# Design review: an antibody Fv against a DUF4186 protein

The target is a DUF4186 domain-containing protein from Bacillota. Its binding site is mostly helical and brings a stretch near the N-terminus together with the C-terminal end of the chain.

Target sequence: MNLTIYNNVINKLQKSKFRSSFKLKQKDIDYINEKGMSMIKRHAVDFINQKLAPANPENDGKQTPMKNHPVFIAMHACACCCRTCLYKWHKIPMNKELTKDEKNYIYGLLIYWIILEYKKHL

Starting Fv: VH: EVQLVESGAEVKKPGSSVKVSCKASGDTFNGFSMSWVRQAPGQGLEWMGGILPLIGETNYAQKFQGRVTITADESTSTAYMELSSLRSEDTAVYYCARFPYHKSKNIEKVLENFVWGQGTTVTVSS VL: QSALTQPASVSGSLGQSVTISCTGSSSDVGNLKFVSWYQQHPGKAPNLMIYDTNRASGVSNRFSGSKSGNTASLTISGLQAEDEADYYCSSKTSSNLWVFGGGTKLTVL

Here is the predicted structure of the unmutated complex.
């Protein structure tokens, strides 16, 4: 758990008008409360594996919806919504399957961002 | 119906620590804390601290900062409160209780989650 | 040094009404958005009566809650002998801490 790295990345992302525009709303908080964090974490793993992990994911650049799930919102806020964004913002190489370490990095960042947004509604 | 069951009474010497547990059962709402509130004999209710198990966020009253640690184990639906460096003034009943951490439109579910444990008596004496 | 102030005691006769006040002494308690009222009989854990202005399940409609500014009020109408108890208000602070008022002892005459 290296929160210093995640805080630095999030601070950089907050300088982008587009990335900083993504926030959890009350309906997203209600969804997290209803599902529980264990289920949100499971969804994050599934979405990373399905939408990001392949070397050449389907429809790269338009793969991740911008709303209707806290993990989708987090992916856009954290610039983890497509392989192009992963390369540009996180220096993760394109055209090869994500490594386990790369998946863990993305997962940790997404969950941390969700927790920070959840705290803003307390 | 949500229920909270606490561990049994404790008798402790000054300078030692006590760790009490609180097990939740029923269909709990995730937007609630598990908190500890104590009540010394003949005194009022005093909030000590709490944990929001959903995200692991802890908050402690300033009076207890540094002496109290609250943890949660999601797999057993159990929270723990440990109070260290016990003094005779710590003799009290220790209640676990659930309090909301944000607003919800589902008021009926919110009201059902305002539950208290039966209390754990901790006696600190020489 | 509760941020919530309650009278130490109130009394009323059977069938009358009483009101217990709970006043926030600082901006830390905000506008009492999370105010709750608890009844505690001797030797028992507290029970929720009112959250904000909503009665808890099974609580008689003789109990009502209101608030204005930094003051919340619990009103008990048609006093009955079993209403004799200690009553506490509580609220969440802007720092996500909970505080309790000092409690009010209700005596039914």
């Amino acid at each position: 758990m290296n929160l210093t790295i995640y805080n630095n990345v999030i601070n950089k992302l907050q300088k982008s008008k587009f990335r900083s525009s993504f926030k959890l709303k009350q309906k997203d908080i209600d969804y997290i409360n209803e599902k529980g964090m264990s289920m949100i974490k499971r969804h994050a793993v599934d979405f990373i594996n399905q939408k990001l992990a392949p070397a050449n994911p389907e429809n790269d650049g338009k793969q991740t919806p911008m709303k209707n799930h806290p993990v989708f919102i987090a992916m856009h806020a954290c610039a983890c919504c497509c392989r192009t964004c992963l390369y540009k913002w996180h220096k993760i190489p394109m055209n090869k399957e994500l490594t386990k370490d790369e998946k863990n990095y993305i997962y940790g960042l997404l969950i941390y961002w969700i927790i920070l947004e959840y705290k803003k509604h307390l | 119906e949500v229920q909270l069951v606490e561990s049994g009474a404790e008798v402790k010497k000054p300078g030692s620590s006590v760790k009490v547990s609180c097990k939740a059962s029923g269909d709990t709402f995730n937007g609630f804390s598990m908190s500890w509130v104590r009540q010394a004999p003949g005194q009022g209710l005093e909030w000590m601290g709490g944990i929001l198990p959903l995200i692991g966020e802890t908050n402690y009253a300033q009076k207890f900062q540094g002496r109290v640690t609250i943890t949660a184990d999601e797999s057993t639906s159990t929270a723990y409160m440990e109070l260290s460096s016990l003094r005779s003034e710590d003799t009290a009943v220790y209640y676990c209780a659930r309090f909301p951490y944000h607003k919800s439109k589902n008021i009926e579910k919110v009201l059902e989650n305002f539950v208290w444990g039966q209390g754990t008596t901790v006696t600190v004496s020489s | 040094q509760s941020a919530l102030t309650q009278p130490a005691s109130v009394s009323g006769s059977l069938g009358q009404s009483v009101t217990i006040s709970c006043t926030g002494s600082s901006s830390d308690v905000g506008n009492l958005k999370f105010v709750s009222w608890y009844q505690q009989h001797p030797g028992k854990a507290p029970n929720l009566m009112i959250y904000d202005t909503n009665r808890a399940s099974g609580v008689s409609n003789r109990f009502s809650g209101s608030k204005s500014g930094n003051t919340a009020s619990l009103t008990i109408s048609g006093l009955q002998a079993e209403d004799e108890a200690d009553y506490y208000c509580s609220s969440k602070t802007s720092s996500n801490l909970w505080v309790f008022g000092g409690g009010t002892k209700l005596t039914v005459l």

None of these antibodies has been made or assayed, so all structures and binding effects are predictions. Numbering is sequential along each chain. Binder residues carry VH or VL, and unprefixed residues belong to the target.

In the starting model, CDR-H1 meets N33, CDR-H2 covers a largely nonpolar patch around M37, I115 and Y118, and CDR-H3 reaches I29 and the target's last few residues. Each step modifies the best design so far and is compared with it.

## Step 1: VH N30T + VH E57K + VH Y101F + VL N96D

VH N30 hydrogen-bonds to the backbone of N33, and VH E57 forms a salt bridge with K119. VH Y101 rests against L122, which VL N96 only grazes.

Together, the mutations are expected to reduce affinity sharply, and the starting design stays. The complex cannot be modelled reliably. Placing lysine opposite K119 plausibly turns attraction into repulsion, but any of the four changes could contribute.

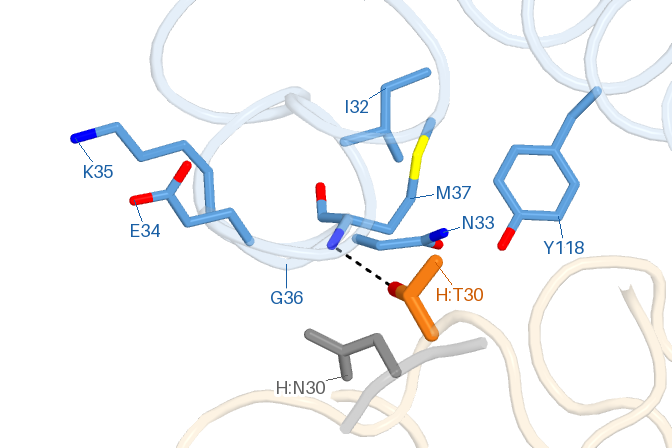
VH N30T near target N33 and G36, with the old side chain in gray, the new one in orange and target residues in blue. Dashes in these pictures mark polar contacts in a single prediction; only those that persist from model to model count as bonds in the text.

## Step 2: VH F29W + VH G31E

Both mutations enlarge CDR-H1 residues. VH F29 lies against N33, while VH G31 brushes N33 and Y118.

This pair is expected to hurt badly and is dropped. With no dependable binding geometry to inspect, crowding near N33 is only a possible explanation.

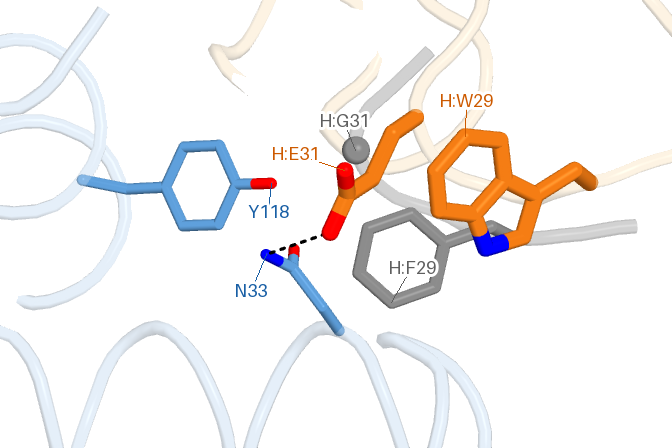
VH G31E and VH F29W beside target N33 and Y118.

## Step 3: VH Y101F + VL N96D

Half of the first set returns, removing the hydroxyl from VH Y101 and giving VL N96, in CDR-L3, a negative charge. Both original residues border L122.

The change is expected to reduce affinity, so it is set aside. The Fv's placement is uncertain. One possibility is that aspartate sits poorly beside L122, a nonpolar residue at the end of the chain.

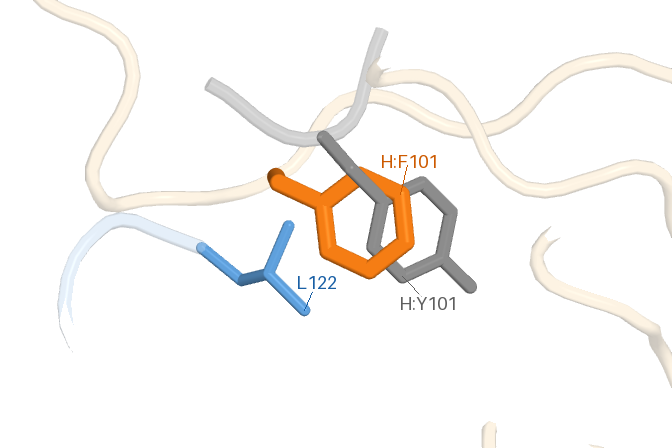
VH Y101F next to target L122.

## Step 4: VH N30V + VH G31F

Valine replaces the VH N30 amide that bonds to the N33 backbone. Phenylalanine adds a ring at VH G31, where contact with N33 and Y118 is faint.

A large loss of affinity is expected, and neither mutation is kept. No trustworthy complex emerges. Valine's side chain cannot hydrogen-bond and the ring may lack room, but these effects cannot be separated.

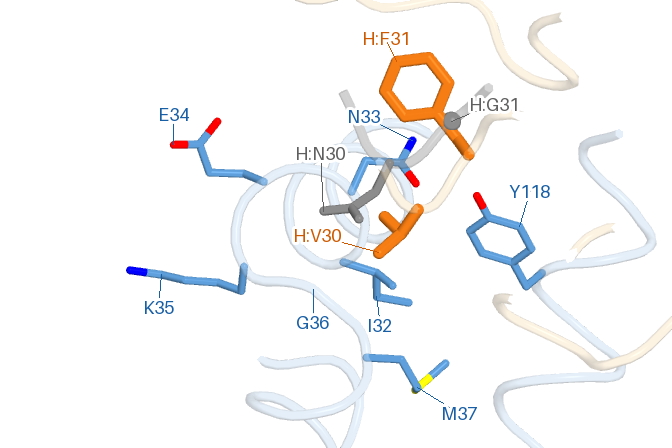
VH N30V and VH G31F with target residues I32 to M37 and Y118.

## Step 5: VH G31L + VH H102L

Leucine replaces both the lightly engaged VH G31 and the central CDR-H3 residue VH H102. The histidine sits among I29, Y118, H121 and L122 and hydrogen-bonds to Y118.

The two leucines are expected to hurt, leaving the starting design in place. The model is too uncertain to show new contacts. Losing a polar partner for Y118 could matter, as could the added bulk in CDR-H1.

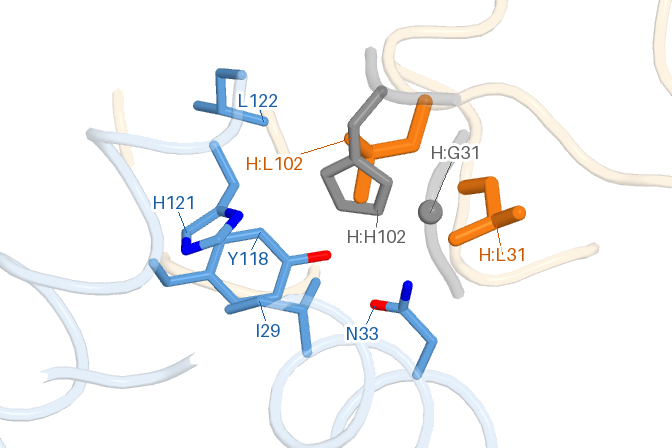
VH H102L and VH G31L among target I29, N33, Y118, H121 and L122.

## Step 6: VH G31A + VH Y101F

VH G31, close to N33 and Y118, gains just a methyl group. VH Y101, against L122, loses its hydroxyl.

Affinity is expected to stay about the same, and the pair is not adopted. VH A31 skims N33 and VH F101 keeps the L122 contact, although VH H102 loses its bond to Y118. Tolerance of phenylalanine here suggests that VL N96D is the more likely liability in step 3.

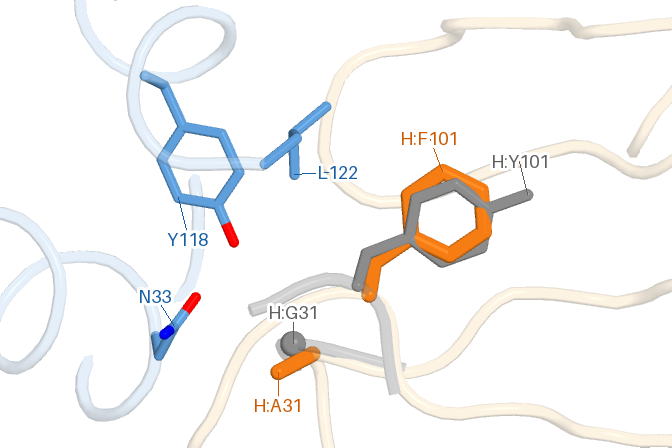
VH Y101F and VH G31A with target N33, Y118 and L122.

## Step 7: VH F29Y + VH H102N

A hydroxyl is added to VH F29, which leans on N33. A smaller amide replaces the VH H102 ring that bonds to Y118 and touches I29, H121 and L122.

These mutations are expected to enhance affinity greatly, and this becomes the best design so far. VH Y29 reaches E34 as well as N33. VH N102 gives up the histidine's packing but hydrogen-bonds to both N33 and Y118. Nearby, VH N30 gains a backbone-to-backbone bond with N33, and VH L54 picks up I32.

Asparagine may suit this spot because its amide, both a donor and an acceptor, links the two parts of the site. Its contribution is not isolated from the tyrosine's.

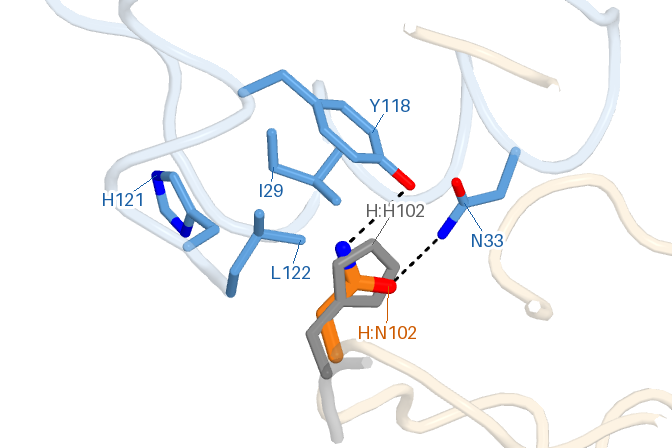
VH H102N surrounded by target I29, N33, Y118, H121 and L122.

## Step 8: VH Y29A + VH I55H + VH E57M + VH S104I

VH Y29 covers N33 and E34, and VH I55 fits against I115, Y118 and K119. VH E57 pairs with K119, while VH S104 just reaches D30.

The set is expected to hurt severely and is discarded. No reliable arrangement is predicted. Removing an aromatic contact, making a nonpolar contact more polar and giving up a salt bridge probably weakens several parts of the interface at once.

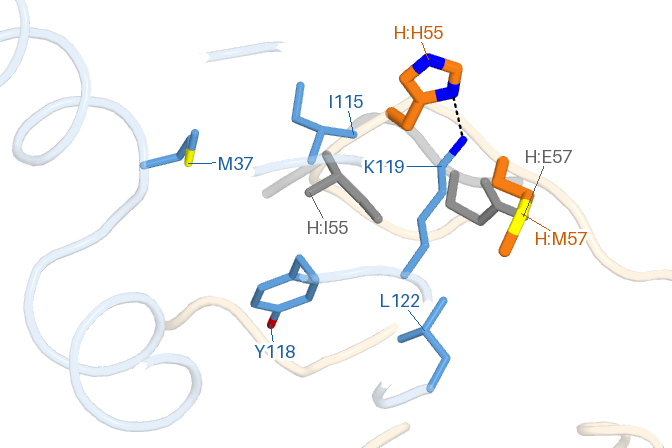
VH I55H and VH E57M facing target I115, Y118 and K119.

## Step 9: VH N30D + VL K92S

VH N30 holds the N33 backbone through both its side chain and its main chain. VL K92, in CDR-L3, has only marginal contact with L122.

Affinity is expected to fall steeply, so the step 7 design stands. VH D30 keeps the main-chain bond and touches N33 and G36, but its side chain now bonds to the M37 backbone. VL S92 has no lasting contact. VH L52 gains L122, while VH L54 loses I32 and G36.

Charged aspartate cannot donate a hydrogen bond as asparagine does, which may shift how the loops sit. A cost from the VL mutation remains possible.

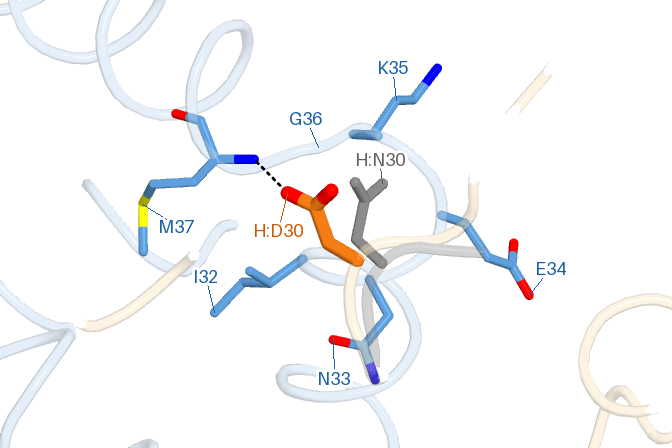
VH N30D alongside target N33, G36 and M37.

## Step 10: VH Y29F + VH M34L + VH Y101A + VH K105T

VH Y29 lies on N33 and E34, and VH M34 makes no consistent target contact. In CDR-H3, VH Y101 meets L122 and VH K105 grazes D30.

This combination is expected to help, and all four mutations are carried forward. VH T105 hydrogen-bonds to D30, VH F29 retains the ring's contacts, and VH L34 stays out of the interface. VH A101 only brushes H121 and L122, but VH L52 now rests on L122. The VH E57 salt bridge is lost.

The short threonine may present a better-placed partner for D30 than a flexible lysine does, though the gain belongs to the whole set.

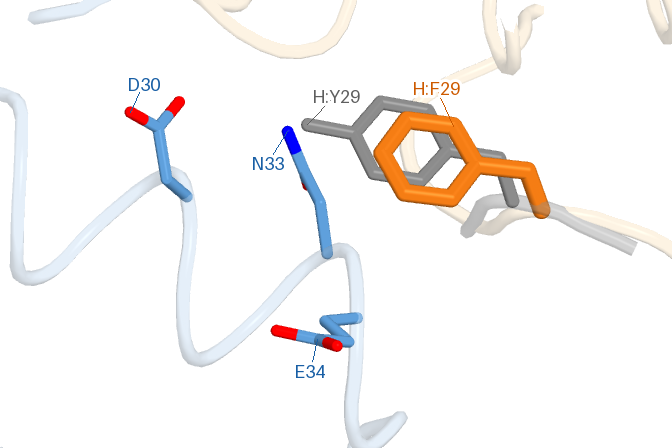
VH Y29F with target D30, N33 and E34.

## Step 11: VH F29Y + VH L52I

VH F29, against N33 and E34, regains its hydroxyl. In CDR-H2, VH L52, against L122, becomes its beta-branched isomer.

The pair is expected to enhance affinity and joins the best design so far. VH Y29 now hydrogen-bonds to N33 and still lies against it, though no longer against E34. VH I52 keeps L122, and the salt bridge between VH E57 and K119 returns. The benefit could come from the new hydrogen bond, a better-seated CDR-H2 or both.

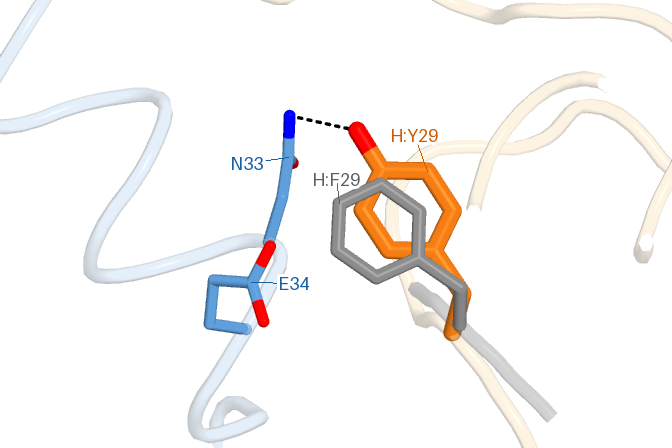
VH F29Y beside target N33 and E34.

## Step 12: VH L54Y + VH I55D

These mutations alter the nonpolar tip of CDR-H2. VH L54 nestles among I32, G36, M37 and Y118, and VH I55 adjoins I115, Y118 and K119.

They are expected to reduce affinity heavily and are not retained. The binding mode is unresolved. Tyrosine may be too large for the leucine's niche, and burying aspartate against I115 would probably be costly even with K119 nearby.

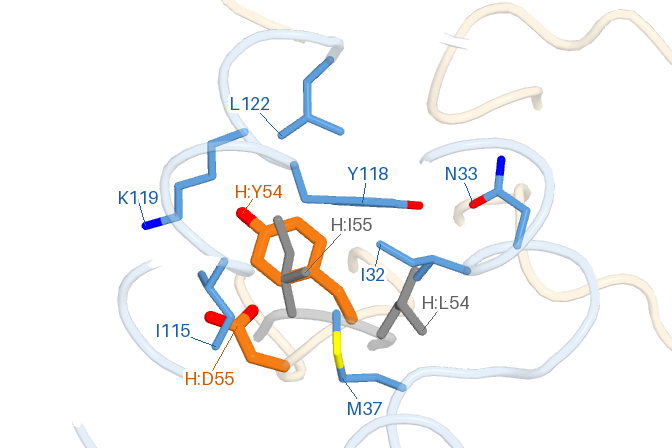
VH L54Y and VH I55D opposite target I32, M37, I115, Y118 and K119.

## Step 13: VH Y29R + VH N30R + VH A101S + VH N102D

VH Y29, VH N30 and VH N102 all hydrogen-bond to N33, and the last also bonds to Y118. VH A101 lightly touches Y118 and L122.

The four changes are expected to hurt greatly, so the step 11 design remains. VH R29 loses steady contact, and VH R30 lies along N33, K35 and G36 without the former bonds. VH S101 stays peripheral, and VH L54 loses I32. VH D102 bonds to Q26 and N33 and touches I29, but it leaves Y118 and sits near the like-charged D30.

A disrupted network around N33, together with that repulsion, is a likely explanation.

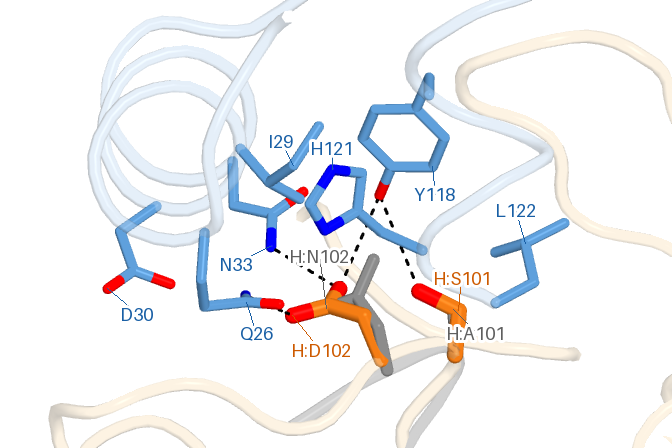
VH N102D and VH A101S with target Q26, D30, N33, Y118 and L122.

## Step 14: VH N30F + VH L54Y + VH E57D + VH K103P

VH N30 bonds to N33, and VH L54 occupies the patch around I32 and M37. VH E57 pairs with K119, while the VH K103 backbone bonds to Q26.

Much weaker binding is expected, and the set is dropped. VH F30 keeps the main-chain bond to N33 and spreads over the leucine's former patch, while VH Y54 lies on M37 and S38. The shorter VH D57 scarcely reaches K119 or L122. VH P103 preserves the Q26 bond. VH Y29 trades its N33 bond for contact with E34, and VH N102 gains L122.

The new packing apparently cannot make up for the lost polar interactions and the missing leucine.

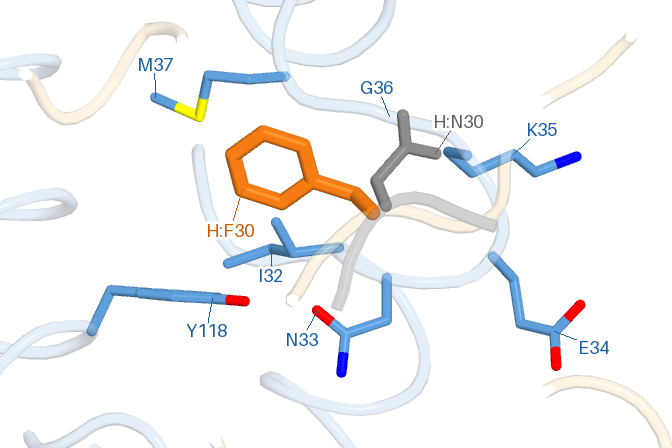
VH N30F near target I32, N33, G36, M37 and Y118.

## Step 15: VH Y29F + VH A101V

VH Y29, hydrogen-bonded to N33, loses its hydroxyl. VH A101, at the edge of Y118 and L122, grows to valine.

The pair is expected neither to help nor to hurt appreciably, and the best design so far is unchanged. VH F29 touches N33 without the bond, while VH V101 settles against L122. The two effects may cancel, or both may be small.

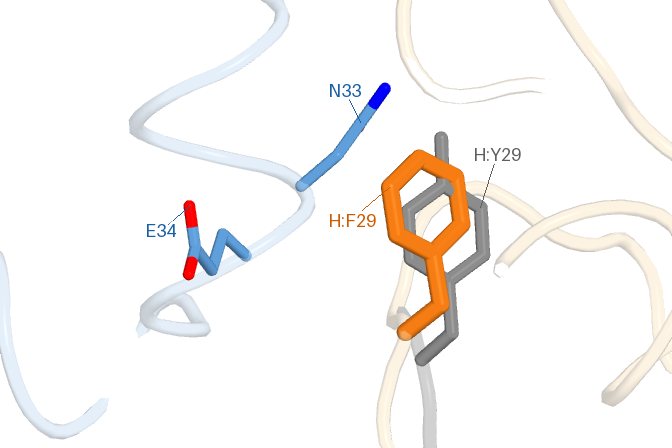
VH Y29F next to target N33 and E34.

## Step 16: VH I55Y + VH S104H

Aromatic rings replace VH I55, which contacts I115, Y118 and K119, and VH S104, which skims Q26 and D30.

This is expected to reduce affinity, and neither change is kept. VH Y55 has the same partners as the isoleucine, and VH H104 makes fuller contact with D30. The contacts do not explain the loss.

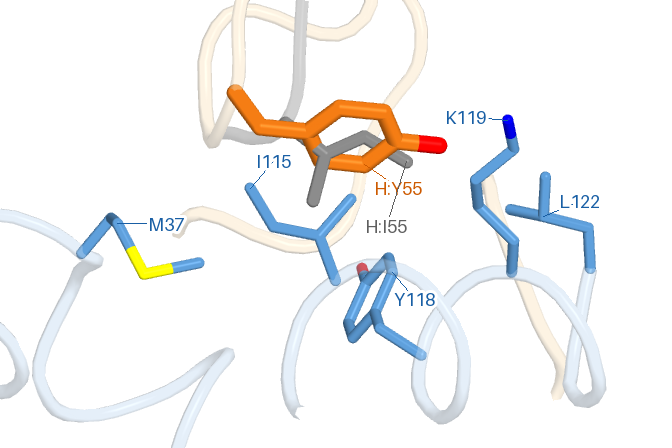
VH I55Y with target I115, Y118 and K119.

## Step 17: VH G31A + VH L54E + VH A101D + VH N102S

Acidic residues replace VH L54, on the patch around I32 and M37, and VH A101, near Y118 and L122. VH N102, which links N33 and Y118, shortens to serine, while VH G31 gains a methyl beside those same residues.

The combination is expected to hurt substantially and is rejected. It yields no credible model of the complex. Charge against nonpolar surface and a side chain too short to span the site are plausible causes. VH G31A is less suspect, given step 6.

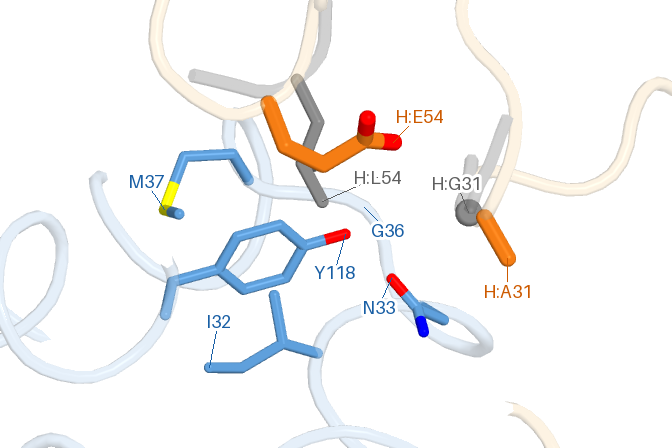
VH L54E and VH G31A near target I32, N33, M37 and Y118.

## The resulting design

The best design overall comes from step 11. It differs from the start by VH F29Y + VH M34L + VH L52I + VH Y101A + VH H102N + VH K105T. Together these are expected to enhance affinity greatly, and the interface is modelled with confidence.

Final Fv: VH: EVQLVESGAEVKKPGSSVKVSCKASGDTYNGFSLSWVRQAPGQGLEWMGGIIPLIGETNYAQKFQGRVTITADESTSTAYMELSSLRSEDTAVYYCARFPANKSTNIEKVLENFVWGQGTTVTVSS VL: QSALTQPASVSGSLGQSVTISCTGSSSDVGNLKFVSWYQQHPGKAPNLMIYDTNRASGVSNRFSGSKSGNTASLTISGLQAEDEADYYCSSKTSSNLWVFGGGTKLTVL

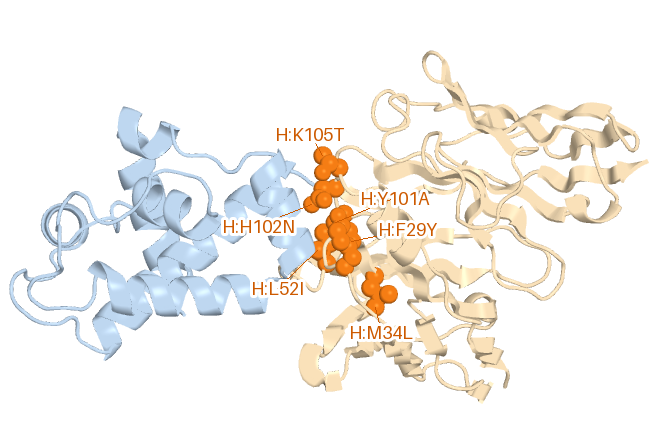
The whole final complex, with the target in pale blue, the binder in pale orange and side chains that differ from the start as orange spheres.

## What this target wants from a binder

The predictions favor neutral hydrogen-bonding groups around N33: asparagine at VH 30 to hold its backbone, and asparagine at VH 102 to link it with Y118. VH 29 suits tyrosine or phenylalanine. Along the same polar face, the VH K103 backbone bonds to Q26, VH T105 to D30 and VH N106 to E34.

On the nonpolar side, they favor medium-sized aliphatic residues, with VH L54 against I32, G36, M37 and Y118, VH I55 against I115, Y118 and K119, and VH I52 against L122. Glutamate at VH 57 has the reach to pair with K119, although one improved design lacks that bridge. VL N96 offers a neutral neighbor for L122. VH 101 needs no aromatic ring, since alanine and valine both appear acceptable.

The designs predicted to bind less well carry changes such as residues larger than alanine at VH 31, replacements for VH N30, charged or aromatic residues at VH 54 and VH 55, or new acidic groups near D30 or L122. These are the changes to avoid, bearing in mind that every step combines mutations, so each single-position preference is an inference.